Editing a minibinder against a NAC domain protein

Target, a NAC domain-containing protein from Saliceae: MASGGQALNVPVLLAGYKFSPDNDDLIVYYLKRKILGQQLPADVITTTDVYASSPDKLPLDDFKGGVPNEWFFFSTRSKDDNIIALDGGYYAIDPEGAGPITWEGKVVGYVKTLNFYQGSSPNGTETEWMVEEFRVNPEFVPINNNDRSTREKIENLVACKISRVQPEPEW

Starting binder, 70 residues: MATEEQEKEEREWAREVVKHQAKYLGEELSEEEIERRVDEMVEKLKKAREKVGDEYAELLRKHFKPVPPQ

Predicted structure:
């Protein structure tokens, strides 16, 4: 049973602290380690199918560790899709929000930004929700050529930082 | 790594955490109680370092940010 109670997450940082790693550390110490089955520094990121529903229907309350309007999940997604259509809405890649992530002078992964729209593509109305999707650079992850499970995770396992961007005050 | 400098820095950080959490929860702690909680946290950090690696406390410090007391 892979419970969240093992070792009680020995450091008692729950009260008064919020989980907010920088993008490079999210890839290096969480996503890469998750792909390789290695111990994470903190077991606070759960897995959900982020793209299976609109953001307001995700189990956001299950992630209790983030700063306001920011949530983290692991998920699975094929990188071939630029639009992920749902009933009544869709996620669409914003090419302006994409790029490499470096750590100690190396490209360790890539981010893509997906904005959520209500309605049907391409005529939807942009909402306040966005998802930053992080993938490892395959060259940064040591793999055995025969390790198909790890190769599939490198291709499809992502870390997602879900944000709700507050609009500017109307006054 | 268990250098005296690393252990001193971790203890100083642990004290910051204990004081911040007490303030966040609205608790008034004596210096004795603060040091007792610091001792407990330092021991937990030492045990976790054996499982996660020598950089464990540094990663927690980088990845968890304090929230102002409310």

The site includes a largely nonpolar stretch of the target from L8 to G16, a strand from Y17 to F19, a helical patch bearing D25, Y29, Y30 and R33, and a loop around P41. The binder meets it with helices 1 and 3 and a short strand that pairs with the target's backbone. All structures and binding effects here are computed, not measured.

1. Due to L59I and L60Y, both in helix 3, the predicted interaction is undermined. I59 keeps the leucine's contacts with target Y29 and P41. Y60 trades packing on target L13 for A42 and hydrogen-bonds to the backbone of P11 and V12, so the bulkier, more polar ring may fit poorly despite its new bonds.

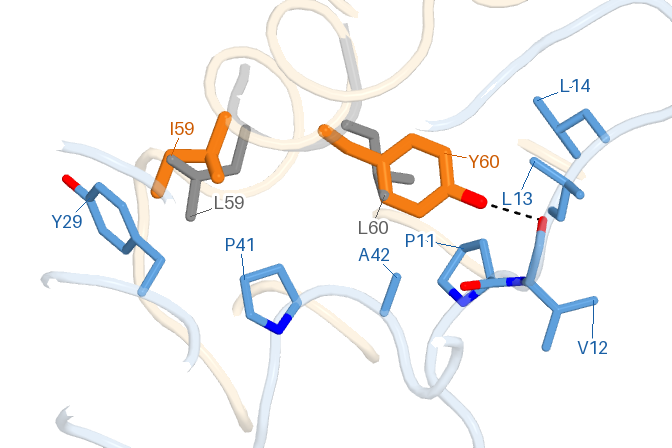
L60Y and L59I near target P11, V12, Y29 and P41, with old side chains gray, new ones orange and target residues blue. Each close-up shows one of several predicted models, with close polar atoms joined by dashes; a bond that most other predictions lack is treated as absent in the text.

2. A quick pass on H20R and L59S suggests that binding suffers badly. In helix 1, H20 hydrogen-bonds to the backbone of target G16, whereas arginine keeps only the packing on Y17. The small, polar S59 loses target Y29. Either loss could be responsible.

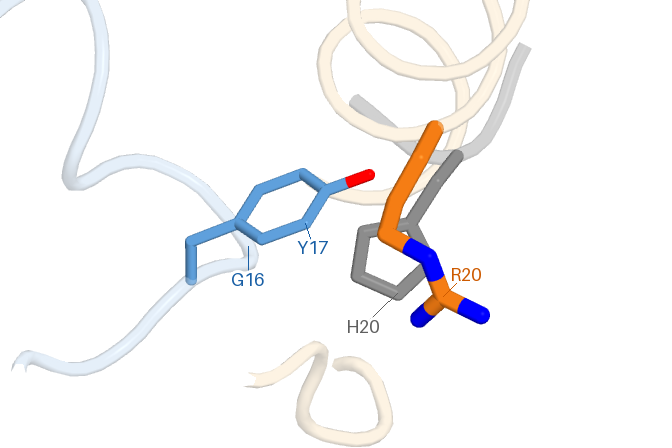
H20R beside target G16 and Y17.

3. With E55D and F64W, the complex is predicted to form more readily. The shorter D55, in a loop, gives up a salt bridge to target R33. The pose shifts, and W64 on the strand leaves target L13 but adds V10, P11, L14, K18 and V44. The larger ring plausibly fills this mostly nonpolar pocket better, though the two edits are not separated. This mutant becomes the baseline.

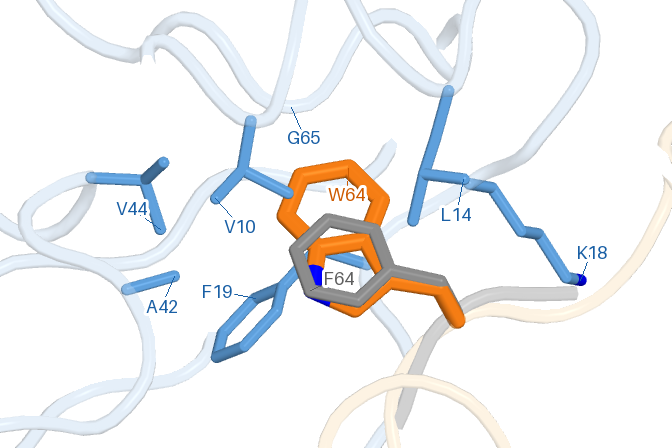
F64W among target V10, L14, F19, A42 and V44.

4. Modelling Y24K and K62Y suggests far poorer binding. In the baseline, Y24 of helix 1 rests on target G16, and K62 of helix 3 forms a salt bridge with target D25, which neutral tyrosine cannot make. The mutant cannot be placed reliably on the target, so there are no new contacts to interpret.

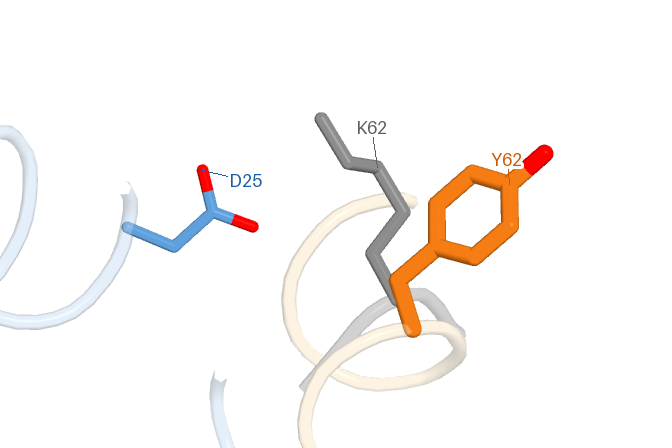
K62Y and target D25.

5. According to the model, K44R and A48H leave binding essentially unaffected. In helix 2, R44 touches target L8 as lysine does, and H48 turns alanine's glancing contact with L8 into packing and a backbone hydrogen bond. Binder Y56 meanwhile loses its bond to the backbone of target P41, perhaps offsetting any gain. The baseline stays.

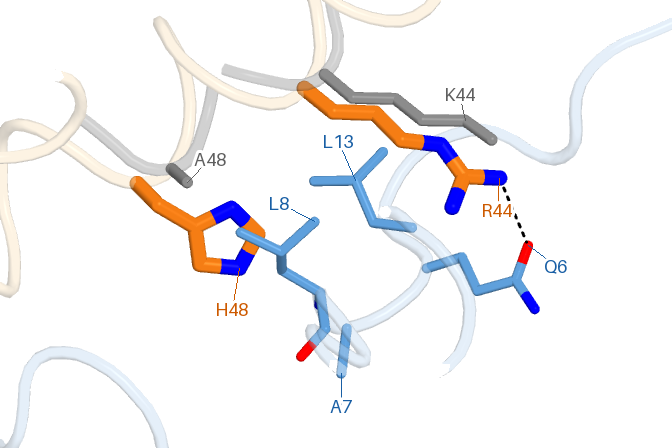
K44R and A48H near target L8 and L13.

6. The binder bearing E4P and W64F is expected to engage the target about as tightly as the baseline. Position 4, in helix 1, has no lasting contact either way. F64 loses target P11 and V44 but keeps the rest of the pocket, including L14. Phenylalanine therefore seems adequate here, which cautions against crediting tryptophan alone for mutant 3. W64 stays.

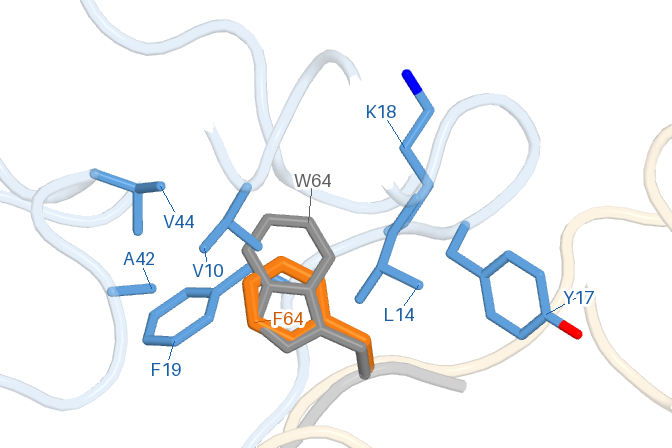
W64F among target V10, L14, Y17, F19 and A42.

7. With Q21F and W64V, the modelled interaction is severely undermined. Q21 in helix 1 hydrogen-bonds to the backbone of target L13 and A15, while phenylalanine can only lean on A15. V64 touches target V12, L13 and Y17, losing most of the pocket, and binder W13 and V17 come off target L14. Both edits remove plausible anchors.

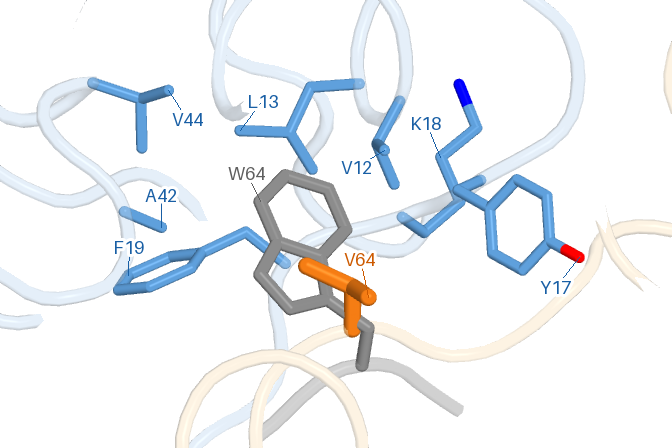
W64V near target V12, L13, Y17 and F19.

8. A first look at H20F and W64T points to much weaker predicted binding. F20 still packs on target G16 and Y17 but cannot make histidine's hydrogen bond. T64 reaches only target V12 and L13, and helix 1 again loses target L14. Together with mutant 7, this suggests that small side chains cannot fill the pocket, although both mutants also lose hydrogen bonds from helix 1.

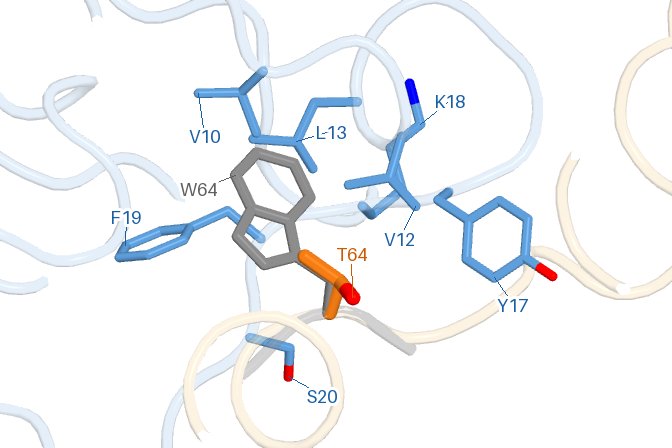
W64T near target V12, L13, Y17 and F19.

9. After V17T and L59V, the complex is expected to form far less readily. V59 retains target Y29 and P41. T17 in helix 1 keeps target Y17 but loses L14, as does binder W13, while binder Q21 and M41 lose target L13. A hydroxyl may disturb this nonpolar cluster, but the shorter side chain at 59 could also contribute.

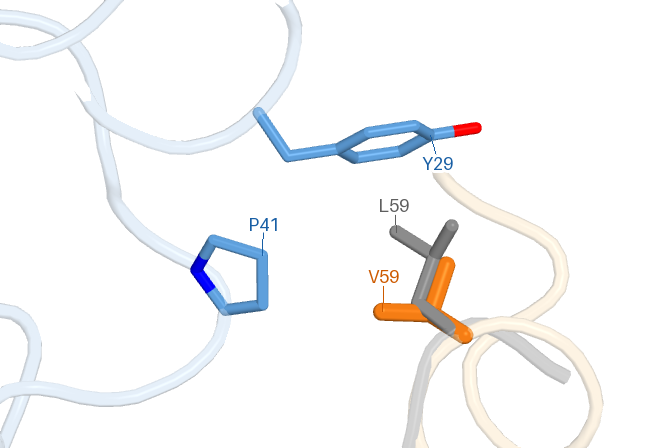
L59V with target Y29 and P41.

10. Evaluating Y56F and L59I suggests roughly unchanged binding. In helix 3, F56 keeps target L8 and P41 while losing the hydroxyl's bond to the P41 backbone, and I59 preserves leucine's contacts. Isoleucine's acceptability here points toward L60Y as the problem in mutant 1, though the baseline has since changed. Neither edit is kept.

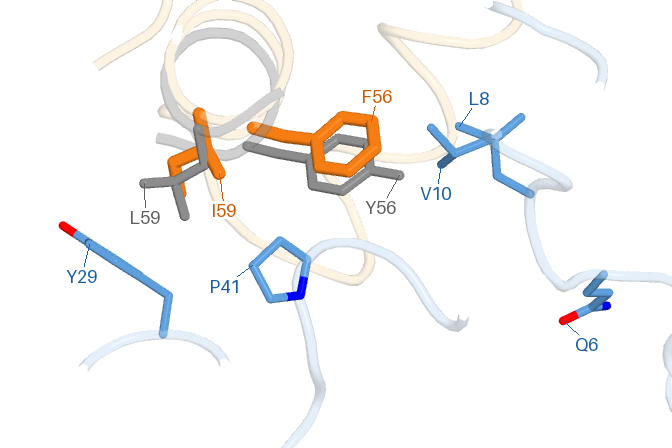
Y56F and L59I near target L8, Y29 and P41.

11. According to the structural model, W13F and L25F increase binding to the target. Both lie in helix 1. F13 packs on target L14 just as tryptophan does, and F25 reaches target A15, where leucine has no stable contact. That added nonpolar packing is a plausible cause, although a better fit at 13 may contribute. Both edits enter the baseline.

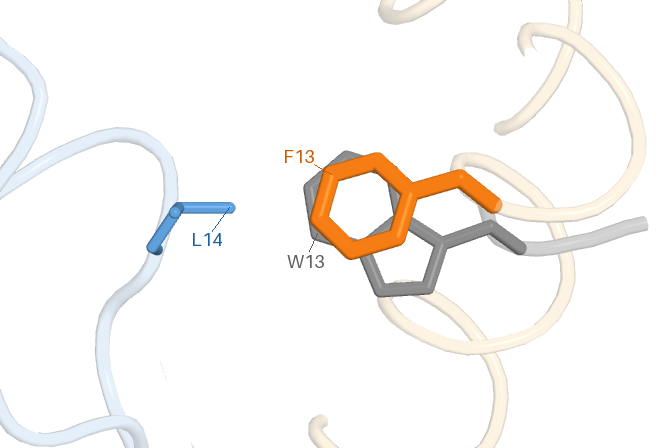
W13F beside target L14.

12. The binder carrying M41K and V67L is predicted to hold the target about as tightly as the baseline. K41 in helix 2 keeps methionine's packing on target L13 and adds a hydrogen bond to its backbone. In the loop after the strand, L67 repeats valine's contacts with target G16, Y17 and K18. The extra bond brings no clear benefit, and the baseline stands.

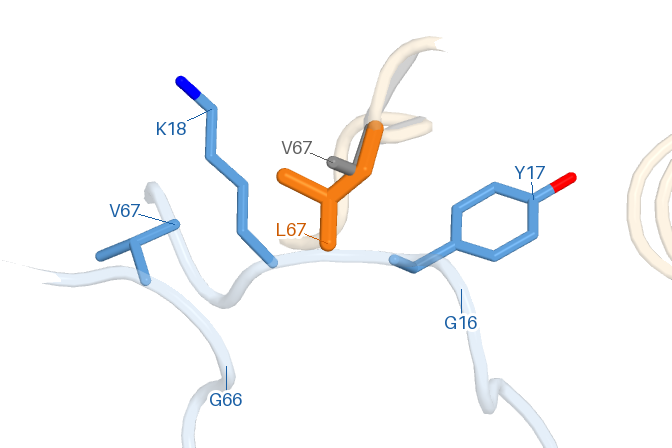
V67L beside target G16, Y17 and K18.

13. With E9R and M41K, the computed interaction is largely undisturbed. Position 9 in helix 1 stays clear of the target with either charge. K41 again bonds to the backbone of target L13, and binder D54 gains a salt bridge with target R33. The contacts do not explain why these additions fail to help, and neither edit is kept.

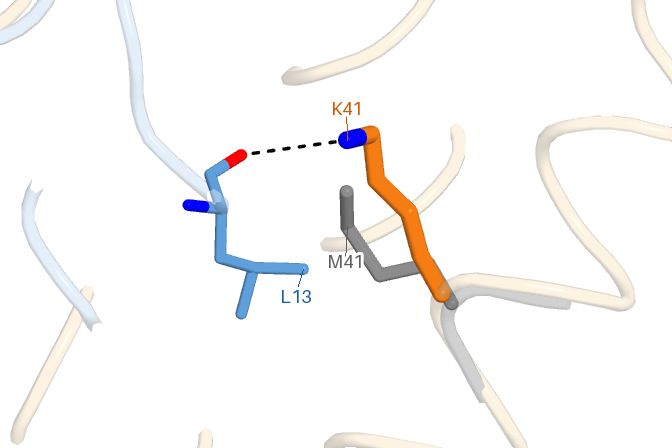
M41K beside target L13.

14. On a quick pass, E4P and V67L seem binding-neutral in the model. Position 4 remains away from the interface, and L67 keeps valine's packing and its hydrogen bond to target G16. That bond joins two backbones, so it need not depend on the side chain. The baseline is unchanged.

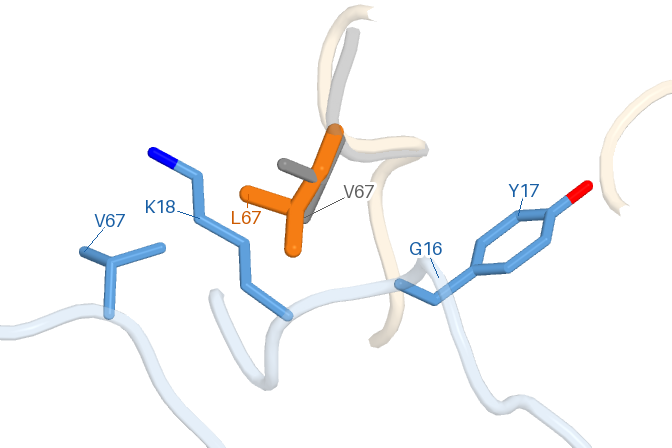
V67L with target G16, Y17 and K18.

15. Given Y56F and V67K, the complex is predicted to form about as readily as before. F56 again keeps its packing without the hydrogen bond. K67 preserves valine's contacts and also reaches target G66, bonding to its backbone. Position 67 appears to accept even a charge, but neither edit is carried forward.

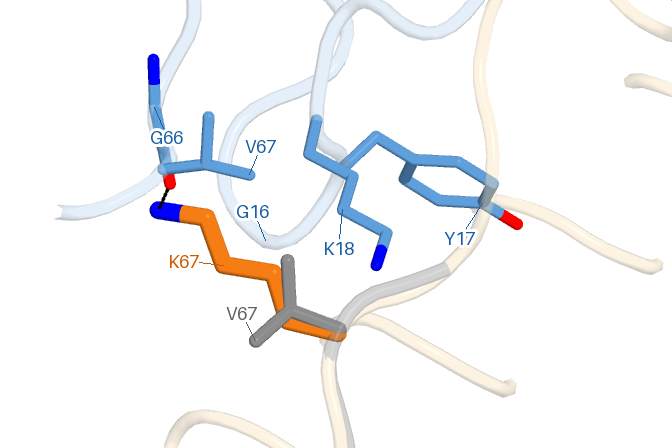
V67K near target G16, Y17, K18 and G66.

The best design is mutant 11, which carries W13F, L25F, E55D and F64W and is predicted to bind far better than the start, with a confidently modelled interface.

Final binder: MATEEQEKEEREFAREVVKHQAKYFGEELSEEEIERRVDEMVEKLKKAREKVGDDYAELLRKHWKPVPPQ

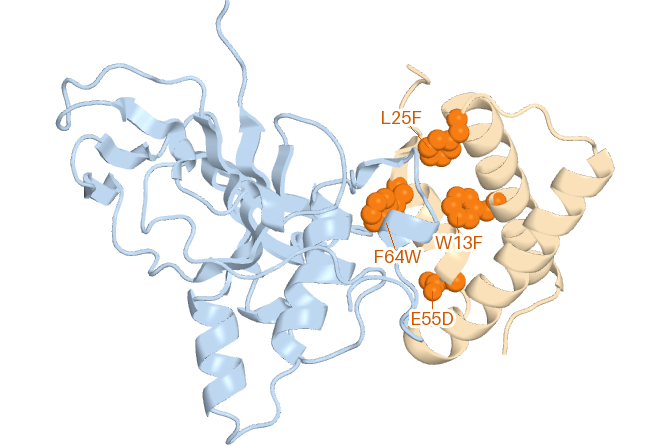
The final complex, with the target pale blue, the binder pale orange and side chains that differ from the start as orange spheres.

The predictions favor an aromatic residue, W or F, at binder position 64, filling the pocket lined by target V10, L14, Y17, F19 and A42. Helix 1 does best with nonpolar F13, V17 and F25 over target L14 and A15, and with H20 and Q21 hydrogen-bonding to the target's backbone. In helix 3, the predictions favor leucine or isoleucine at 59 against target Y29, leucine at 60, and K62 opposite target D25. Binder H63, which bonds to target D25 and Y30, and the backbone pairing of binder K65 and V67 with target K18 and G16 also carry the modelled interface, though H63 and K65 are never varied.

Binder positions 4, 9, 41, 44, 48, 56 and 67 tolerate the substitutions tried, and extra hydrogen bonds there bring no clear predicted gain. The changes to avoid, each seen only alongside a second edit, are small residues at 59 or 64, threonine at 17, tyrosine at 60, and the tested replacements of H20, Q21, Y24 and K62.